A protein surface that mixes acidic side chains, greasy patches and exposed backbone asks several things of a binder at once. Carboxylates need polar partners or access to water, hydrocarbon needs cover, and backbone hydrogen bonds need precise alignment. The target here, a condensation domain-containing protein from Eubacteriales, presents all three where a strand lies beside a helix.

The target sequence is: MLKLWGKLIKHHKIIRDAVLDTALTDDSARTVRAALNDFALALDIARPIWLPKNEADLTRFIVTRFYPDQFMESVDFDWLEIEIIGDDRKKN

The binder is a nanobody, which starts as: QVQLQESGGGLVQPGGSLRLSCAASGDISKFKVMGWYRQSPGKQRELVATILNNGGTSHVYSVKGRFTISRENAKNAWYLQMNSLKPEDTGVYYCHAISFDLESSWGQGTQVTVSS

Every structure and outcome here is computed rather than measured, so binding is only ever a model's prediction. Residues are numbered sequentially along each chain, without an antibody numbering scheme.

In the starting model, the nanobody's CDR2 and the framework after it follow the target strand from I14 to V19. CDR1 and parts of CDR2 meet the target helix at D38, L41 and A42. This starting sequence is the first running best, and each design is made from the running best and compared with it.

The first design, T50D+L52I in CDR2, is predicted to bind more weakly. The binder's T50 had hydrogen-bonded to the backbone of target A42, while L52 rested against target D38 and A42. The variant cannot be placed reliably. Aspartate would be a poor substitute for a hydroxyl that donates a hydrogen bond, and isoleucine branches earlier than leucine, so either edit could be responsible.

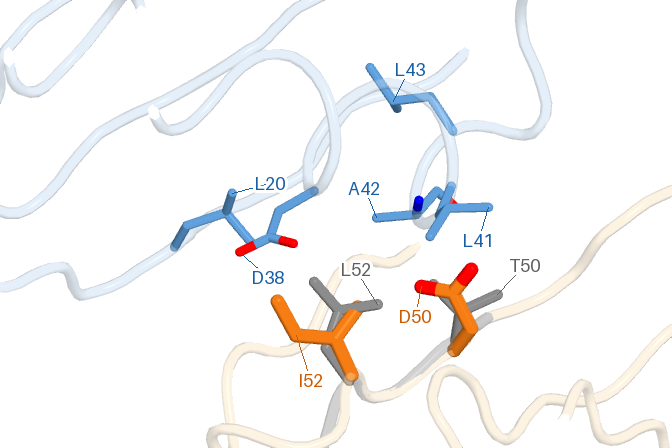
T50D+L52I is overlaid on the earlier pose, with old side chains in gray, new ones in orange and target residues, including D38 and A42, in blue. Throughout, dashed lines are the polar contacts of just the one model drawn; the text goes by what most predictions agree on, which may be fewer bonds.

K32H, in CDR1, is disfavored by the calculation. The lysine lies against target L41, and the histidine version has no dependable placement. In this setting, a short ring may reach the helix less easily than a long, flexible chain.

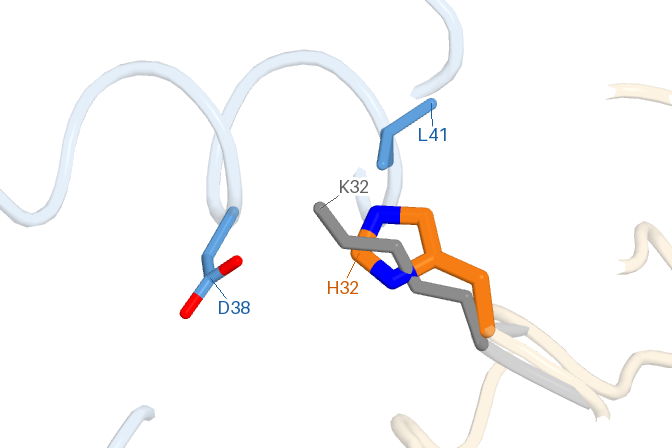
K32H is shown on the earlier pose beside target D38 and L41.

With H59E, the nanobody is less likely to bind, by the model. Its H59 pairs backbone to backbone with target D17. Glutamate could in principle keep that bond, but it brings a negative charge near the aspartate. Repulsion is plausible, though the new geometry is uncertain.

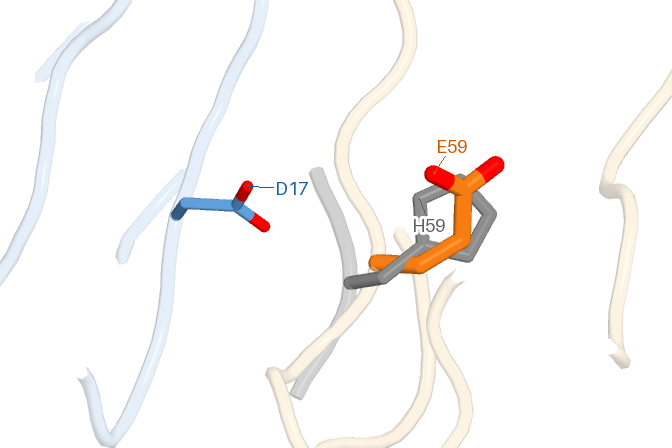
H59E is overlaid near target D17.

The modelled interface deteriorates with S58I. The binder's serine fits against target A18 and A42, where strand meets helix, and hydrogen-bonds to the A42 backbone. The model finds no convincing arrangement for isoleucine, which may be too bulky for the gap.

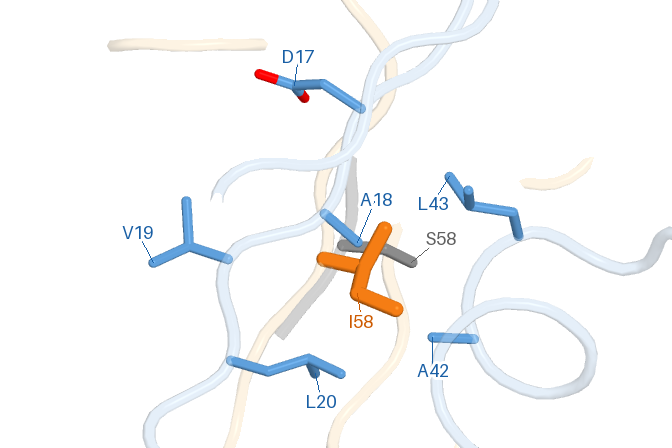
S58I is superimposed among target residues including A18 and A42.

L52N+N54W is predicted to weaken binding. Both original residues touch target D38, the leucine by packing and the asparagine through a hydrogen bond. The pair of edits makes a greasy position polar and a small one large, and with the complex unresolved their effects cannot be separated.

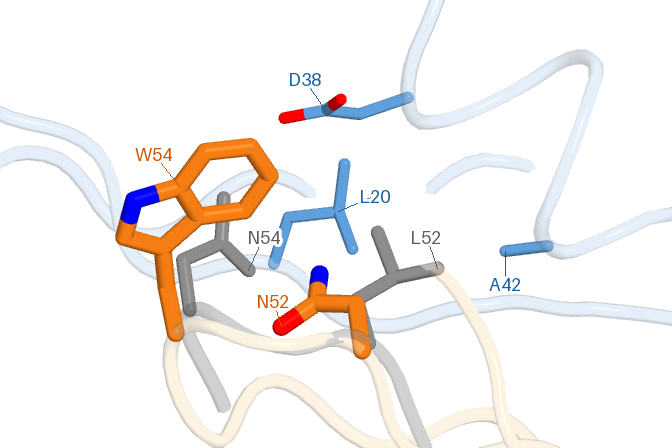
L52N+N54W appears on the earlier pose with target L20, D38 and A42.

The calculation disfavors G56A. This CDR2 glycine only grazes target V19 and L20, so its contacts do not explain the loss, and the variant's position is unclear. The loop may need a backbone shape that glycine adopts more easily.

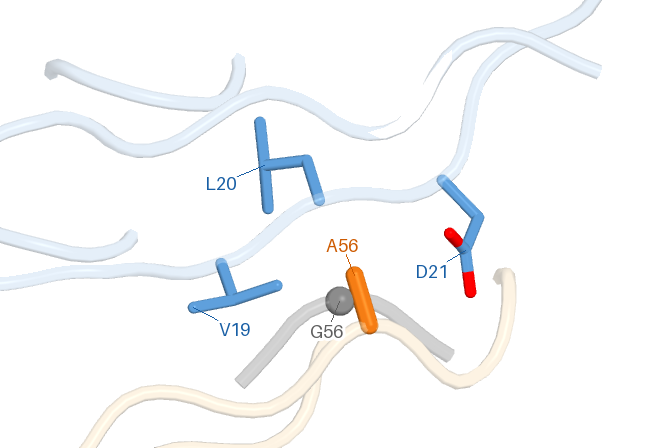
G56A is overlaid beside target V19, L20 and D21.

N54D makes binding less likely, by the model. The binder's asparagine can donate a hydrogen bond to target D38, whereas aspartate would face it with a like charge. No trustworthy structure emerges, but the two side chains are so similar in size that charge is the likelier cause.

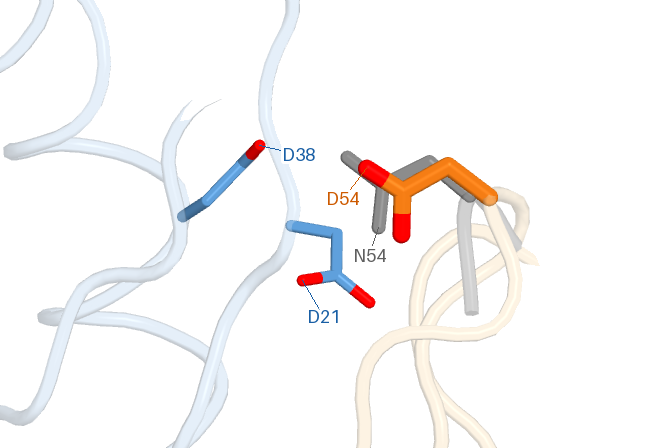
N54D is set on the earlier pose near target D21 and D38.

T57Y is predicted to bind more tightly. The threonine held target V19 through a backbone hydrogen bond, and tyrosine keeps that bond while also packing against the valine. An aromatic ring can cover exposed hydrocarbon, which probably reinforces the strand pairing. This design becomes the running best.

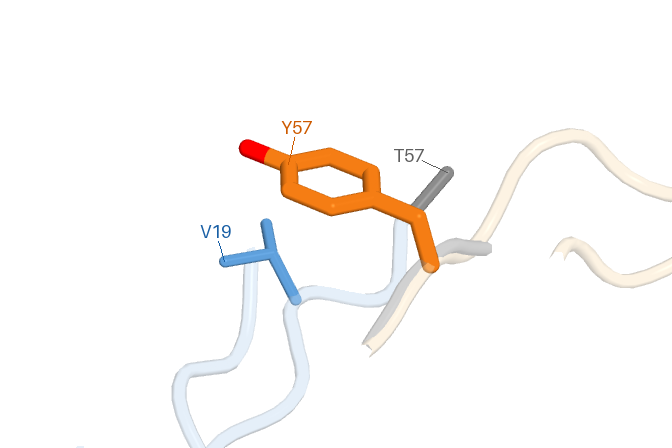
T57Y is shown with target V19.

With Y57P+H59Y, the modelled interface deteriorates sharply. These two binder positions make backbone bonds to target V19 and D17, and the variant no longer docks convincingly. Proline lacks an amide hydrogen and fits strands poorly, making it the natural suspect, although H59Y may contribute.

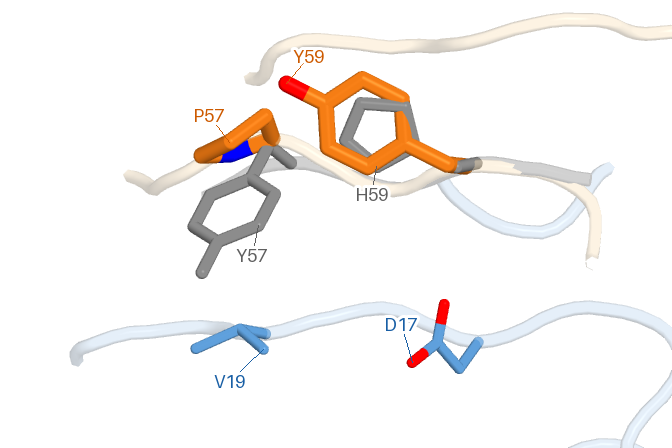
Y57P+H59Y is overlaid alongside target D17 and V19.

L52V is strongly disfavored by the calculation. The binder's leucine reaches target D38 and A42, while the valine variant has no reliable pose. Valine is also hydrophobic but one carbon shorter, which suggests that reach and shape matter here.

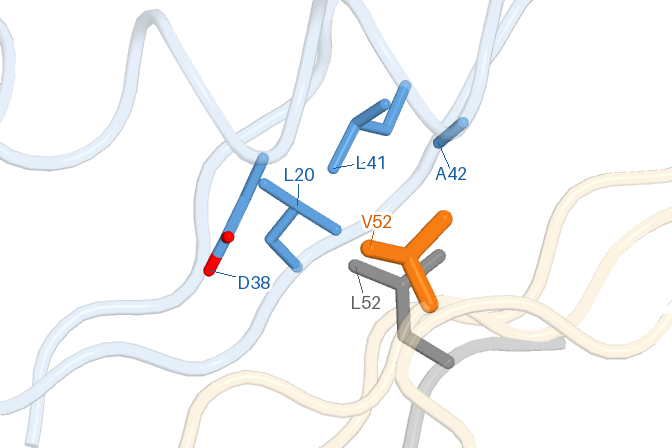
L52V is superimposed near target L20, D38, L41 and A42.

G56A+Y57V is predicted to bind far more weakly. It replaces the glycine that skims target V19 and L20 and removes the ring that covers V19, leaving the binding mode in doubt. G56A was already unfavorable alone, so valine cannot take all the blame.

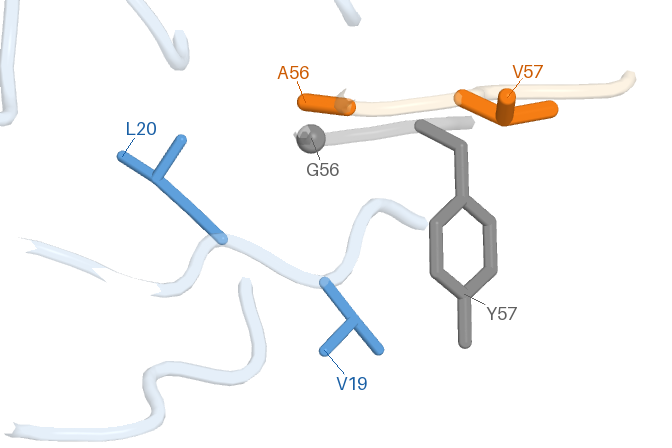
G56A+Y57V appears beside target V19 and L20.

S58R is much less likely to bind, by the model. Arginine puts a long, charged chain where serine nestled against target A18 and A42, and no credible complex results. Together with the isoleucine result, this points to a shortage of room.

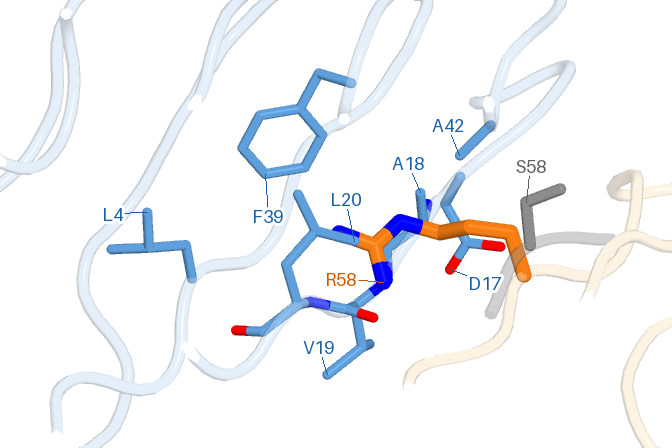
S58R is overlaid among target residues including A18, F39 and A42.

The modelled interface improves with N54H+S58A. The binder's A58 still fits against target A18 and A42, despite losing serine's hydrogen bond. H54 gives up the bond to target D38 and makes no lasting contact, while framework Y37 gains packing against target D44. A methyl group may suit the space between two alanines better than a hydroxyl does, but neither edit is tested alone. Both join T57Y in the running best.

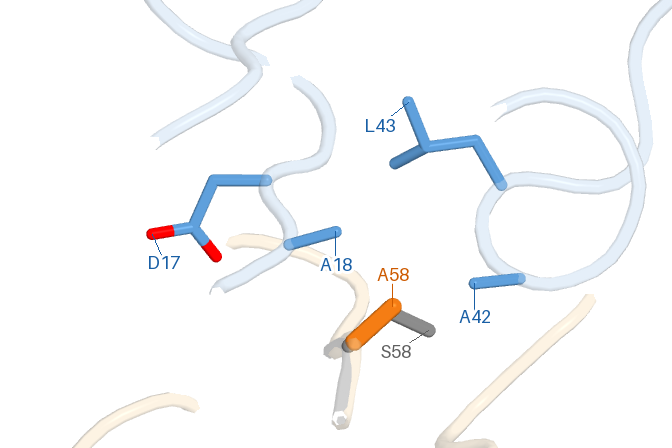
S58A is shown with target D17, A18, A42 and L43.

L52W+Y57W is heavily disfavored by the calculation. In the running best, L52 touches target L20, D38 and A42, and Y57 lies against target V19. Two large indole rings leave the model without a settled pose. Crowding is a reasonable guess, at either position or both.

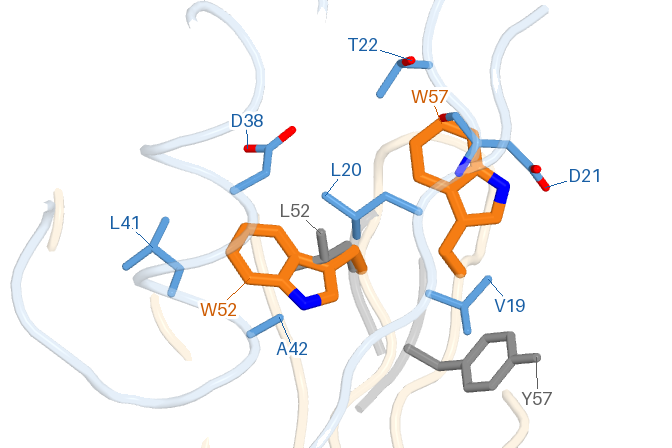
L52W+Y57W is placed on the earlier pose near target V19, L20, D38 and A42.

K32H, tried now on the updated running best, is predicted to tighten binding. Here the lysine forms a salt bridge with target D38 as well as touching L41. Histidine keeps the L41 contact and hydrogen-bonds to D38 instead. The same edit was unfavorable in the starting nanobody, so the CDR2 changes may have seated CDR1 where a compact ring can serve both partners. K32H is carried forward.

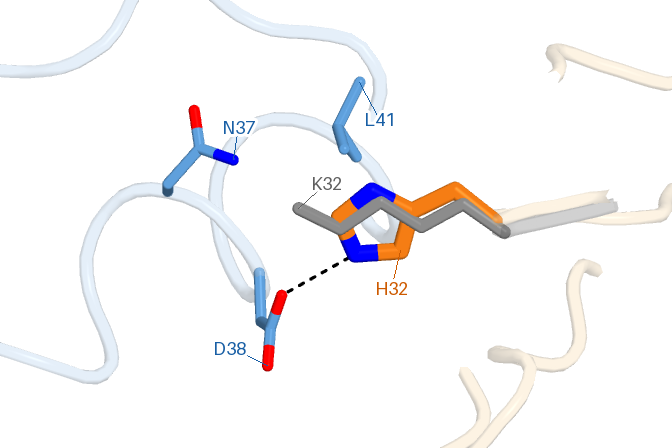
K32H is shown beside target N37, D38 and L41.

With L52N alone, predicted binding becomes much weaker. The leucine's packing against target D38 and A42 gives way to an uncertain pose. Asparagine branches much as leucine does, so its polar amide is probably a poor replacement for the hydrocarbon tip.

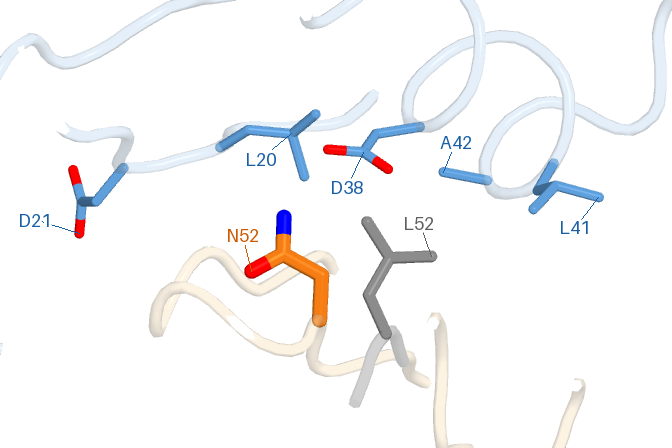
L52N appears among target residues including D38 and A42.

The modelled interface deteriorates badly with L52T. Threonine loses the contact with target D38 and only brushes L20 and A42. Like valine, it seems too short to fill leucine's place against the helix.

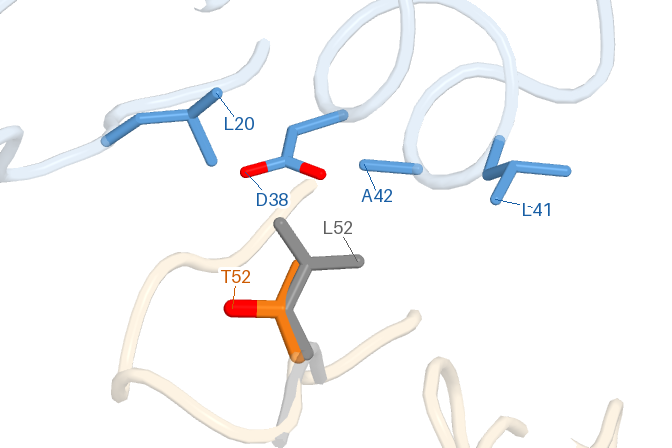
L52T is shown with target L20, D38, L41 and A42.

H32M leaves predicted binding about the same. Methionine stays against target L41 but loses the hydrogen bond to D38. Elsewhere, binder L47 gains contact with target R16, and binder L52 with target L41. The extra packing may offset the lost bond, and the running best keeps histidine.

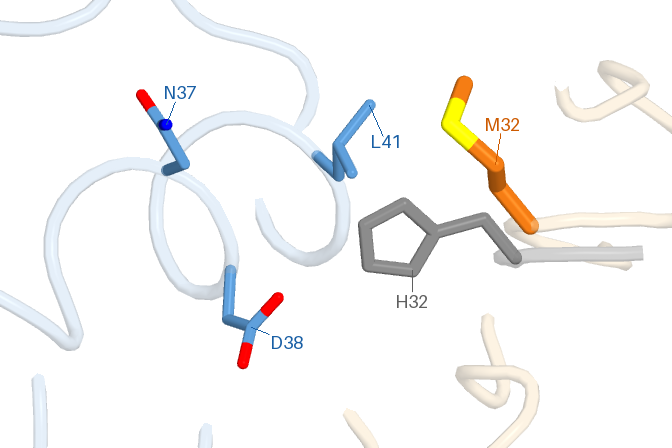
H32M appears beside target N37, D38 and L41.

The best design overall is K32H+N54H+T57Y+S58A. It is predicted to bind far more tightly than the start, and its interface is modelled with confidence.

Its sequence is: QVQLQESGGGLVQPGGSLRLSCAASGDISKFHVMGWYRQSPGKQRELVATILNHGGYAHVYSVKGRFTISRENAKNAWYLQMNSLKPEDTGVYYCHAISFDLESSWGQGTQVTVSS

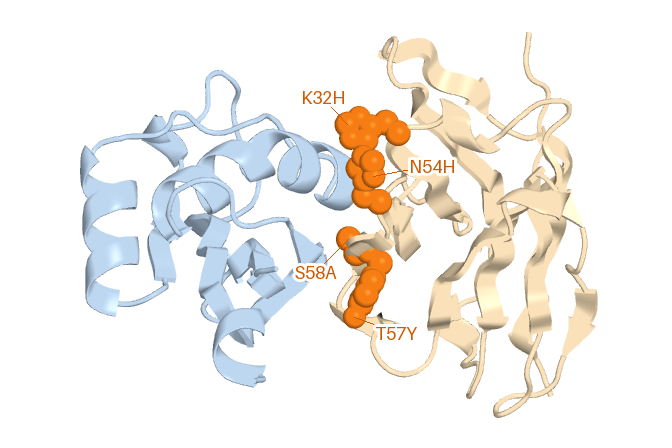
The whole final complex shows the target in pale blue and the binder in pale orange, with the side chains changed by K32H+N54H+T57Y+S58A as orange spheres.

Along the target strand, the predictions favor a binder that pairs its backbone at 57, 59 and 61 with target V19, D17 and I15, with tyrosine at 57 adding cover for V19. The framework supplies further contacts that these edits leave untested: binder Y61 against target I14 and I15, K64 in a salt bridge with target D17, and Y37 hydrogen-bonded to target D44.

Against the target helix, they favor leucine at binder position 52 and a small side chain at 58, with T50 retaining its bond to the backbone of target A42. Position 32 lies against target L41, where histidine and methionine do about equally well once the CDR2 edits are in place, and position 54 can do without a steady contact. The predictions argue against shorter or polar replacements at 52, bulk at 58, alanine in place of G56, and acidic side chains at 54 or 59, next to the target's own aspartates.